Design review of a minibinder against PhoP

The target is the alkaline phosphatase synthesis transcriptional regulatory protein PhoP from Planctomycetota, possibly a single domain of it. Its site combines a largely hydrophobic helix face with neighboring loops and several charged side chains.

Target sequence: MIHKMPNSSKKLVPPSENGIALLIVEDTEAIVFLLSHFLSGFCDDIAIARNGLEAVQKVVEATESATPFDVVLMDLQMPVMSGLQAAKELRSRGIDVPLVAMTAGAMEARECRKAGFDAYVAKPFDRRELIGIVKRWSGMLKDQ

Starting binder, 76 residues: QELNISDEELDEVMRRAPKRADKKFSEFLKRLRRRRGASGSAAPTEADMLEAELFRSKLWEEALTEELREFEAARQ

This is the structural model for those sequences.
Amino acid sequence: MIHKMPNSSKKLVPPSENGIALLIVEDTEAIVFLLSHFLSGFCDDIAIARNGLEAVQKVVEATESATPFDVVLMDLQMPVMSGLQAAKELRSRGIDVPLVAMTAGAMEARECRKAGFDAYVAKPFDRRELIGIVKRWSGMLKDQ
Amino acid sequence: QELNISDEELDEVMRRAPKRADKKFSEFLKRLRRRRGASGSAAPTEADMLEAELFRSKLWEEALTEELREFEAARQ
Repeated sequence: MIHKMPNSSKKLVPPSENGIALLIVEDTEAIVFLLSHFLSGFCDDIAIARNGLEAVQKVVEATESATPFDVVLMDLQMPVMSGLQAAKELRSRGIDVPLVAMTAGAMEARECRKAGFDAYVAKPFDRRELIGIVKRWSGMLKDQ
Repeated sequence: QELNISDEELDEVMRRAPKRADKKFSEFLKRLRRRRGASGSAAPTEADMLEAELFRSKLWEEALTEELREFEAARQ
């Protein structure tokens, strides 16, 4: 589901103010909805992947097409390919895109740095913390 | 007309979902304590703590889904 918010709203992507390209990697529809709602006022383009394999495919495609994502939010517990596996795969290909892990908590977060993640945010999300970490890692704060 | 959720409405969903999840999580903690007691150890292991963390997160995702579904149903 690339384009449409699959949940309760017919407004799939509200206008963005910042020109930030975000990839959300999450298989739970409620989480996709929540993240999209919190971040749509900040991010210009929000793409969705439902597992680590799809995430790797989308990031590689975006990078090769000269339309790279500015930041990736990626859940660790997913079918097919985990977020840890996906991060390792991306880094093994030399892809530097900022990766933010969405973790169950501090115990799960311990393996993130070694896998190539730049940061993490724990579930349940704090709206302010989530927006802050996306702004920081998308490069927006550097331009200020 | 459009089906939207306001920031305030979503904040309320975000407040209720952890509480709903915690009710279910207390049953899991009871089962975990019984399991540790049967093994002769009172202290949780790191594996126990990770299991609990992962399960609580799953319960929160389920609770969030339920809260959003109920919100949509109420709007009809």

The binder's first helix lies against target Leu34, His37, Phe38 and Arg127. Its second runs from target residues Ala104 to Arg110, past Lys123, to Ala30 and Phe33. All structures and outcomes here come from computation, and none has been checked by experiment.

1. The first round makes the substitution p.Trp60Tyr in the second helix, where tryptophan touches target Ile31, Leu34, Lys123, Pro124 and Phe125. Predicted binding is essentially unchanged, and the starting sequence remains the working design. Tyrosine keeps only Lys123 and Pro124, which suggests that the larger ring's full reach is dispensable.

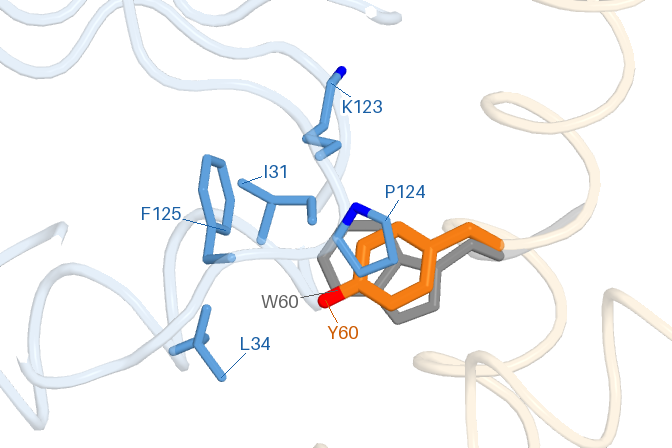
The p.Trp60Tyr site, with the old side chain in gray, the new in orange, and target Ile31, Leu34 and Lys123 to Phe125 in blue. In every panel, a dashed line is a polar contact in that particular model; the text counts only contacts that most of the models share.

2. This round combines p.Glu2Asp, p.Met14Gln, p.Phe55Met and p.Ser57Ala. Binder Met14 rests on target Leu34 and Phe38, and Ser57 on Ala104; the other two have no stable contact. The variant comes out level in the prediction and is set aside. Both interface positions keep their partners, while Gln14 hydrogen-bonds to the target's Phe125 backbone and Ala57 reaches Lys123, without evident net benefit.

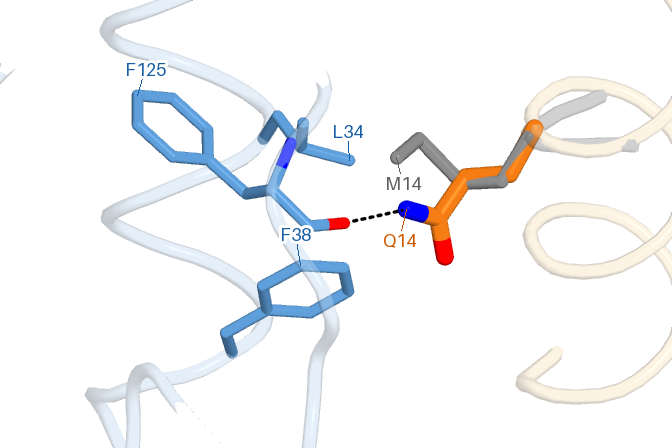
The p.Met14Gln substitution beside target Leu34, Phe38 and Phe125.

3. On its own, p.Met14Asn replaces the first-helix methionine lying against target Leu34 and Phe38. Computed binding goes up, and this becomes the working design. Asparagine keeps both neighbors and hydrogen-bonds to the Phe125 backbone, while binder Asp7 trades its bond to target His37 for packing against Arg127. Glutamine makes the same backbone bond, so the shorter amide may simply fit better.

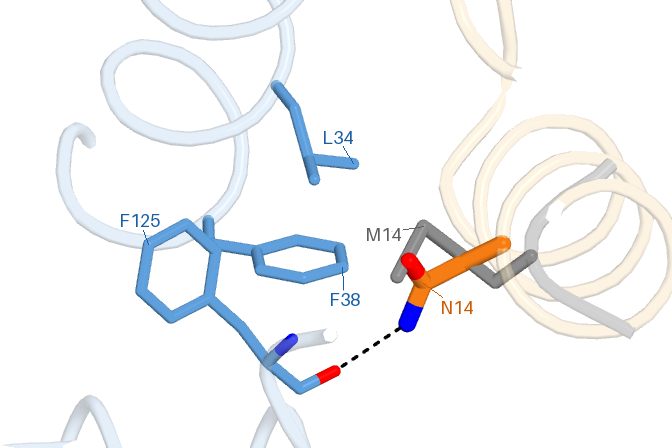
The p.Met14Asn substitution beside target Leu34, Phe38 and Phe125.

4. The second helix receives p.Met49Phe, p.Leu50Gly, p.Glu53Asp and p.Leu68Val. Binder Met49 and Leu50 cover target Met107, Glu53 hydrogen-bonds to the backbone from Gly105 to Glu108, and Leu68 touches target Ala30 and Phe33. Predicted binding is much weaker. Val68 keeps its partners, but Phe49 disengages, Gly50 only grazes Met107, and Asp53 makes none of the backbone bonds. Aspartate is probably too short and glycine may loosen the helix, though their effects cannot be separated.

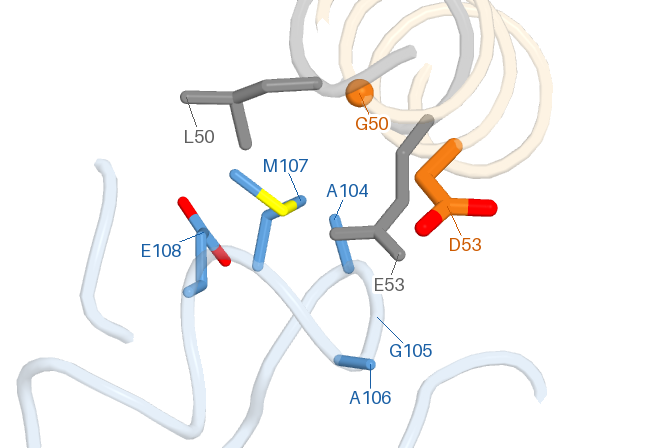
The p.Glu53Asp and p.Leu50Gly substitutions along target Ala104 to Glu108.

5. Next come p.Ser6Thr, p.Asn14Arg, p.Thr45Ser and p.Ser57Ala. Binder Asn14 engages target Leu34, Phe38 and Phe125, Ser57 meets Ala104, and the two loop residues lack steady partners. The variant falls far behind in the prediction. Arg14 retains asparagine's contacts, backbone bond included, and Ala57 adds Lys123, but binder Asp11 loses its salt bridge to target Arg127. A long cation near Arg127 may disturb that pairing.

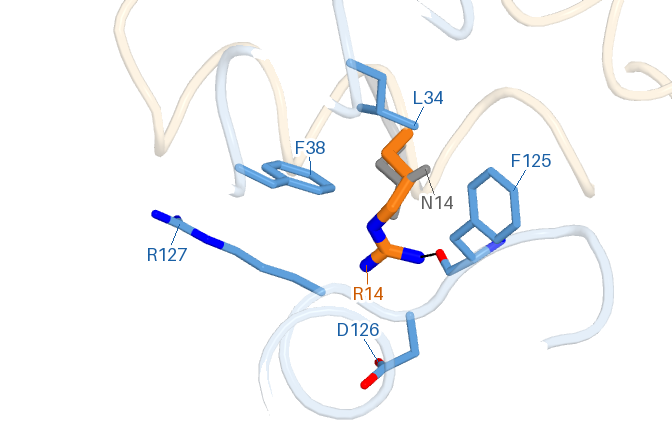
The p.Asn14Arg substitution with target Leu34, Phe38 and Phe125 to Arg127.

6. This round introduces p.Gln1Phe, p.Pro18Ile, p.Thr45Ser and p.Trp60Tyr. Binder Gln1 and Thr45 have no lasting contacts, Pro18 touches target Pro124, and Trp60 spans target Ile31, Leu34 and Lys123 to Phe125. The combination comes out ahead in the prediction, and all four enter the working design. Phe1 lies against target Glu29, Ala30 and Phe33, its backbone bonding to Glu29. Ile18 keeps Pro124, and Tyr60 touches Ile31, Lys123 and Pro124. The new terminal anchor and removal of a helical proline are plausible contributors, but neither is isolated.

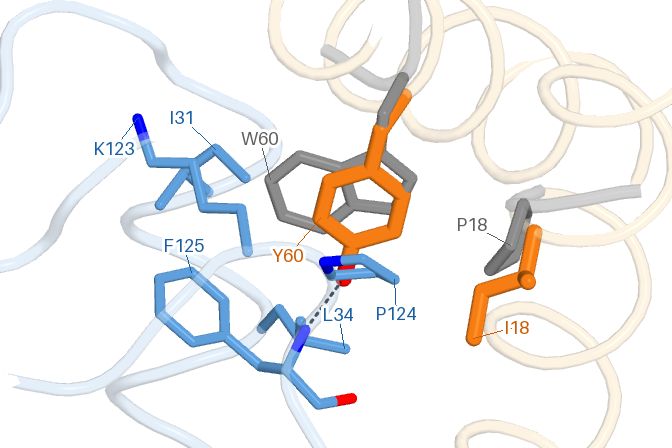
The p.Trp60Tyr and p.Pro18Ile substitutions near target Ile31, Leu34 and Lys123 to Phe125.

7. Now p.Ser57Ala is tried alone, at the serine facing target Ala104. Computed binding holds steady, so serine stays. Alanine adds a contact with target Lys123, while binder Glu61 stops packing against target Thr28. Either small side chain appears acceptable.

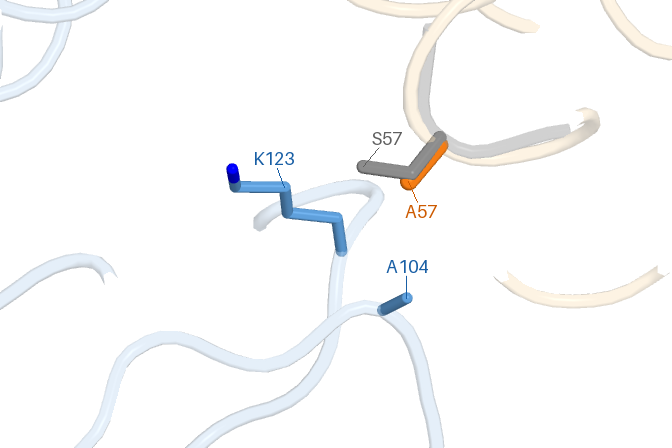
The p.Ser57Ala substitution with target Ala104 and Lys123.

8. In the first helix, p.Leu10Gln replaces a leucine nestled among target Leu34, His37 and Phe38. The substitution is predicted to destabilize the complex. Glutamine keeps His37 and Phe38 but loses Leu34, and a polar amide is probably a poor cover for this hydrophobic patch.

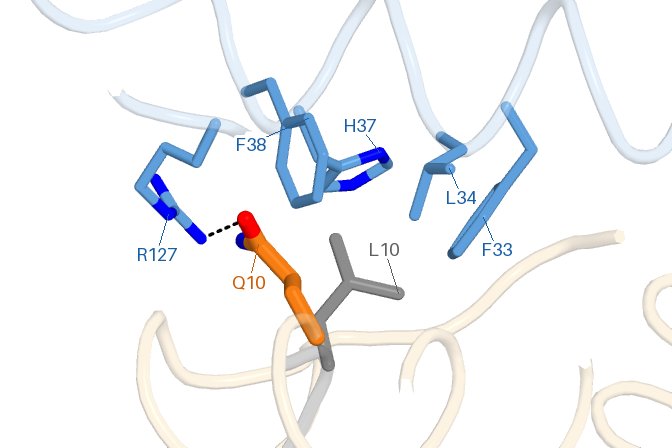
The p.Leu10Gln substitution among target Phe33, Leu34, His37 and Phe38.

9. Here p.Phe1Arg, p.Asp11Glu, p.Asn14Phe and p.Leu64Trp are combined. On the target, Phe1 covers Glu29, Ala30 and Phe33, Asp11 pairs with Arg127, Asn14 bonds to Phe125, and Leu64 meets Ala30, Ile31 and Leu34. Computed binding drops sharply. Glu11 preserves the salt bridge and Trp64 adds a bond to the Ala30 backbone, but Arg1 hardly reaches the target and Phe14 cannot make the Phe125 bond. Those losses, perhaps with crowding by tryptophan, may explain the drop.

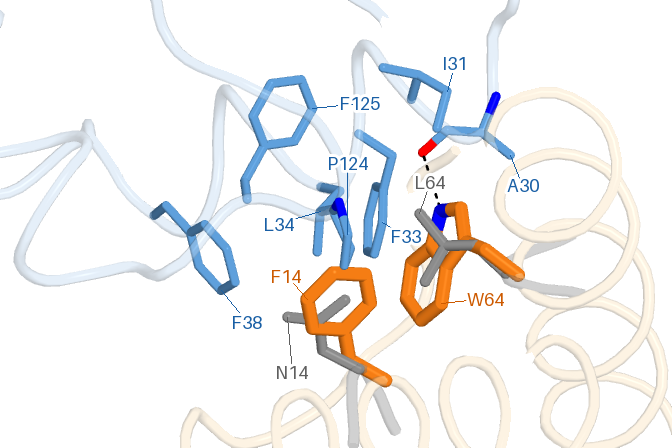
The p.Leu64Trp and p.Asn14Phe substitutions with target Ala30, Ile31, Leu34, Phe38 and Phe125.

10. The substitution p.Leu54Arg changes a second-helix leucine that touches target Gln77. Predicted binding is about the same, and leucine is retained. Arginine leaves Gln77 for a salt bridge with target Glu108, whose benefit may be offset by the cost of taking both charges out of water.

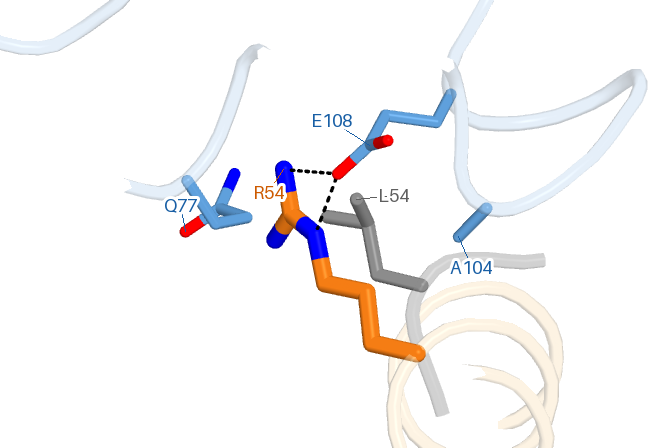
The p.Leu54Arg substitution near target Gln77, Ala104 and Glu108.

11. This round applies p.Phe1Glu, p.Leu10Lys, p.Met49Phe and p.Ser57Phe. Binder Phe1 and Leu10 cover the target helix between Glu29 and Phe38, while Met49 touches target Met107 and Ser57 touches Ala104. The variant underperforms severely in silico. No reliable bound arrangement emerges, so contacts cannot explain the result. Charges at two hydrophobic positions and a bulky ring replacing serine are all possible causes.

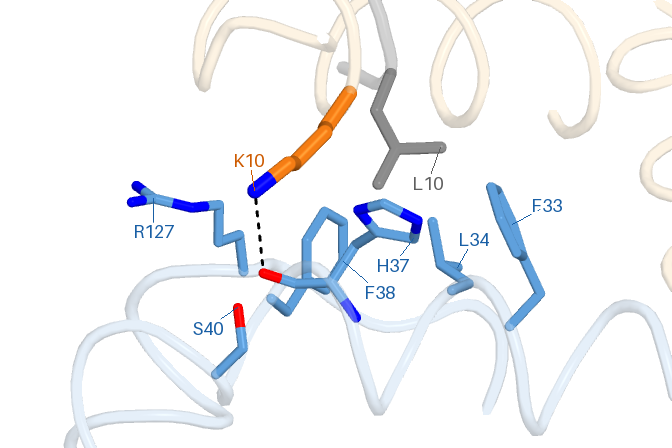
The p.Leu10Lys substitution with target Phe33, Leu34, His37 and Phe38.

12. The substitutions p.Phe1Gln, p.Asn14Met, p.Ile18Pro and p.Tyr60Trp restore starting residues. Binder Phe1 sits by target Phe33, Asn14 bonds to Phe125, and Ile18 and Tyr60 share Pro124. Predicted binding is far weaker. Gln1 finds no steady partner and Met14 lacks the backbone bond, although Pro18 keeps its contact and Trp60 spreads more widely. This supports the collective value of the four replaced residues without ranking them.

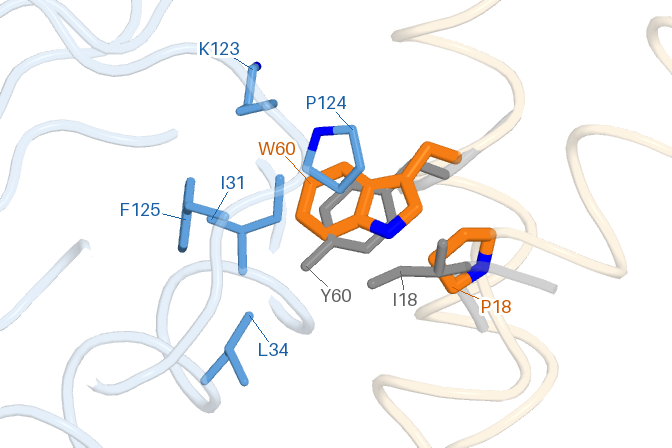
The p.Tyr60Trp and p.Ile18Pro substitutions near target Ile31, Leu34 and Lys123 to Phe125.

13. Next are p.Asp7Trp, p.Leu50Ile, p.Tyr60Phe and p.Leu64Ile. Binder Asp7 pairs with target Arg127, Leu50 touches Met107 and Glu108, and Tyr60 and Leu64 both meet target Ile31. The set comes out behind in the prediction. Trp7 merely leans on Arg127, and binder Asp11 also loses its salt bridge. Ile50 gives up Glu108, Phe60 gives up Lys123, and Ile64 only brushes the target helix. Lost charge pairing and looser packing may both contribute.

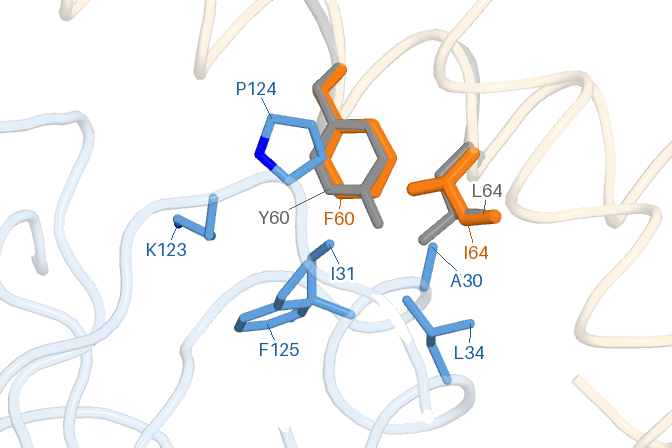
The p.Tyr60Phe and p.Leu64Ile substitutions with target Ala30, Ile31, Leu34, Lys123 and Pro124.

14. This round makes p.Asn14Ile, p.Leu50Lys, p.Glu53Thr and p.Thr65Arg. Binder Asn14 bonds to target Phe125, Leu50 and Glu53 hold the segment around Met107, and Thr65 skims target Thr28 and Ala30. Computed binding goes down. Ile14 and Thr53 lack the backbone bonds, Lys50 disengages, and Arg65 stays marginal. Binder Glu46 also loses target Met107 and Arg110, suggesting that this end of the second helix loosens its hold.

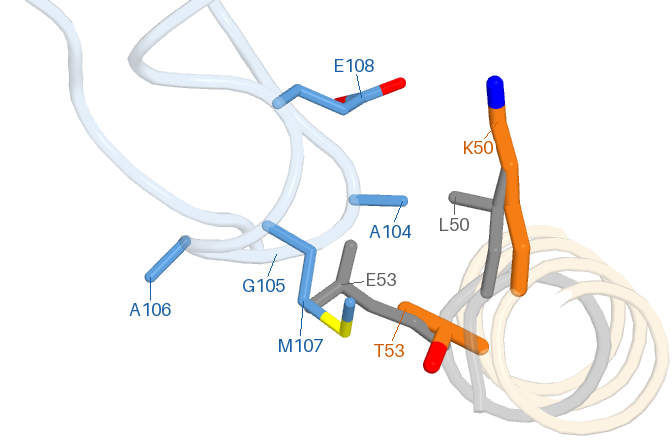
The p.Glu53Thr and p.Leu50Lys substitutions along target Ala104 to Glu108.

15. Here the substitutions are p.Leu3Met, p.Asp11Glu, p.Asn14Phe and p.Thr65Val. On the target, Leu3 touches Phe33, Asp11 pairs with Arg127, Asn14 bonds to Phe125, and Thr65 grazes Thr28 and Ala30. Together the changes are predicted to destabilize the complex greatly. Glu11 keeps the salt bridge, Met3 and Val65 make scant contact, and Phe14 packs broadly without the hydrogen bond. As in round 9, which shares Glu11 and Phe14, binder Asp7 loses its backbone bond to Arg127, so added bulk may shift the first helix.

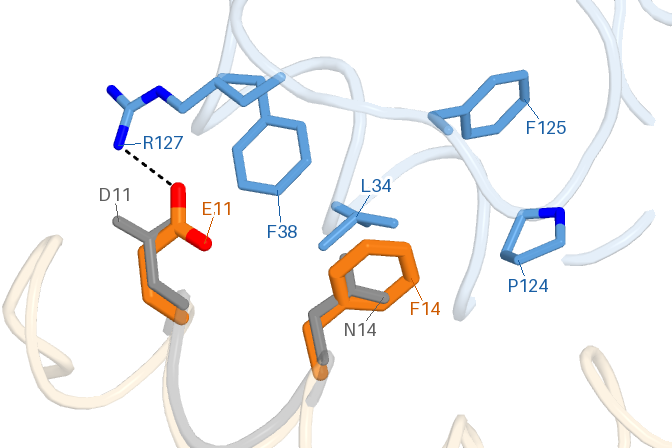
The p.Asn14Phe and p.Asp11Glu substitutions with target Leu34, Phe38, Pro124, Phe125 and Arg127.

16. Tried alone, p.Leu64Trp replaces the leucine against target Ala30, Ile31 and Leu34. It underperforms the working design in silico. Tryptophan keeps those partners and bonds to the Ala30 backbone, but binder Asn14 loses Leu34, Tyr60 loses Ile31, and Glu61 loses its hydrogen bond to target Thr28. The large ring seems to displace its neighbors.

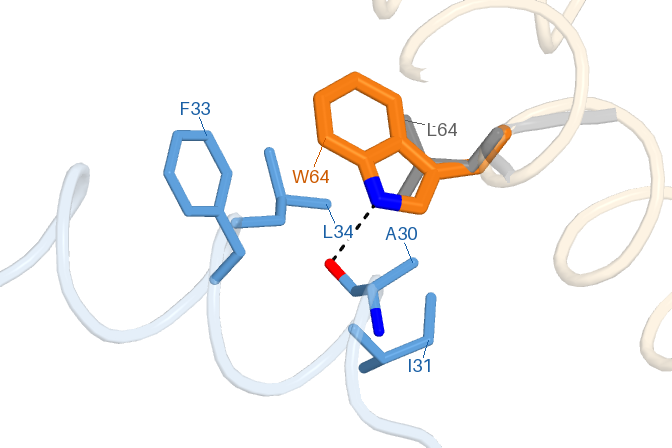
The p.Leu64Trp substitution against target Ala30, Ile31, Phe33 and Leu34.

17. This round combines p.Leu3Ile, p.Ser6Thr, p.Glu46Asp and p.Leu54Arg. Binder Leu3 touches target Phe33, Ser6 has no steady partner, Glu46 engages Met107 and Arg110, and Leu54 meets Gln77. Predicted binding is comparable, and none is adopted. Ile3 and Asp46 preserve their contacts, while Arg54 keeps Gln77 and again pairs with Glu108. These positions appear to tolerate such changes.

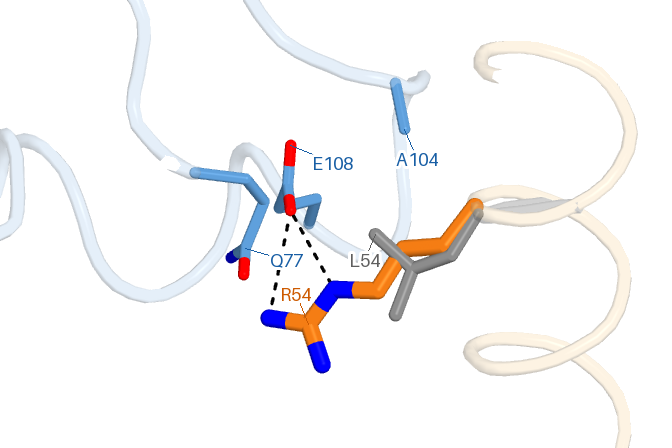
The p.Leu54Arg substitution beside target Gln77, Ala104 and Glu108.

The best design overall is the one from round 6, carrying p.Gln1Phe, p.Met14Asn, p.Pro18Ile, p.Thr45Ser and p.Trp60Tyr. Its predicted binding is far stronger than that of the starting binder, and its interface is modelled with confidence.

Final sequence: FELNISDEELDEVNRRAIKRADKKFSEFLKRLRRRRGASGSAAPSEADMLEAELFRSKLYEEALTEELREFEAARQ

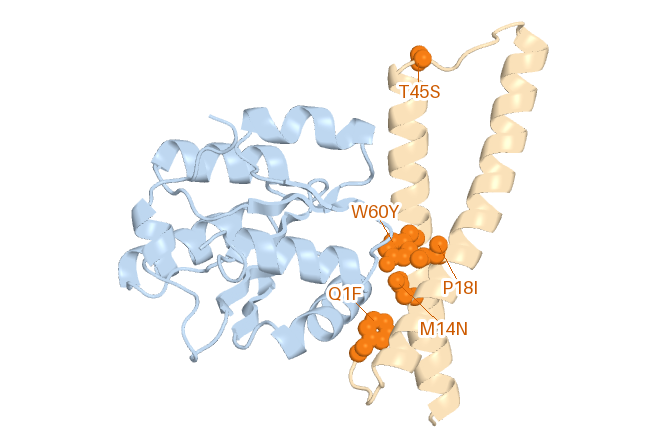
The whole final complex, with the target in pale blue, the binder in pale orange, and side chains that differ from the start as orange spheres.

The predictions favor hydrophobic cover of the target helix from Ala30 to Phe38, supplied by binder Phe1, Leu10 and Leu64 with Leu3, Ile5 and Leu68 alongside. Single substitutions support leucine at 10 and 64, whereas the evidence for Phe1, and for Ile18 against target Pro124, comes only from combinations. At binder position 14 they favor asparagine, a short amide that bonds to the target's Phe125 backbone. Position 60 accepts tyrosine or tryptophan, and 57 accepts serine or alanine.

Combined substitutions also point to keeping binder Asp7 and Asp11 beside target Arg127, a glutamate at 53 long enough to reach the backbone of target Ala106 to Glu108, and nonpolar Met49 and Leu50 over target Met107. The predictions disfavor polar or charged residues at the binder's hydrophobic anchors, arginine or hydrophobic residues at 14, and tryptophan at 64. An extra salt bridge from position 54 brings no computed gain, and a new contact seems worth little when it displaces existing ones.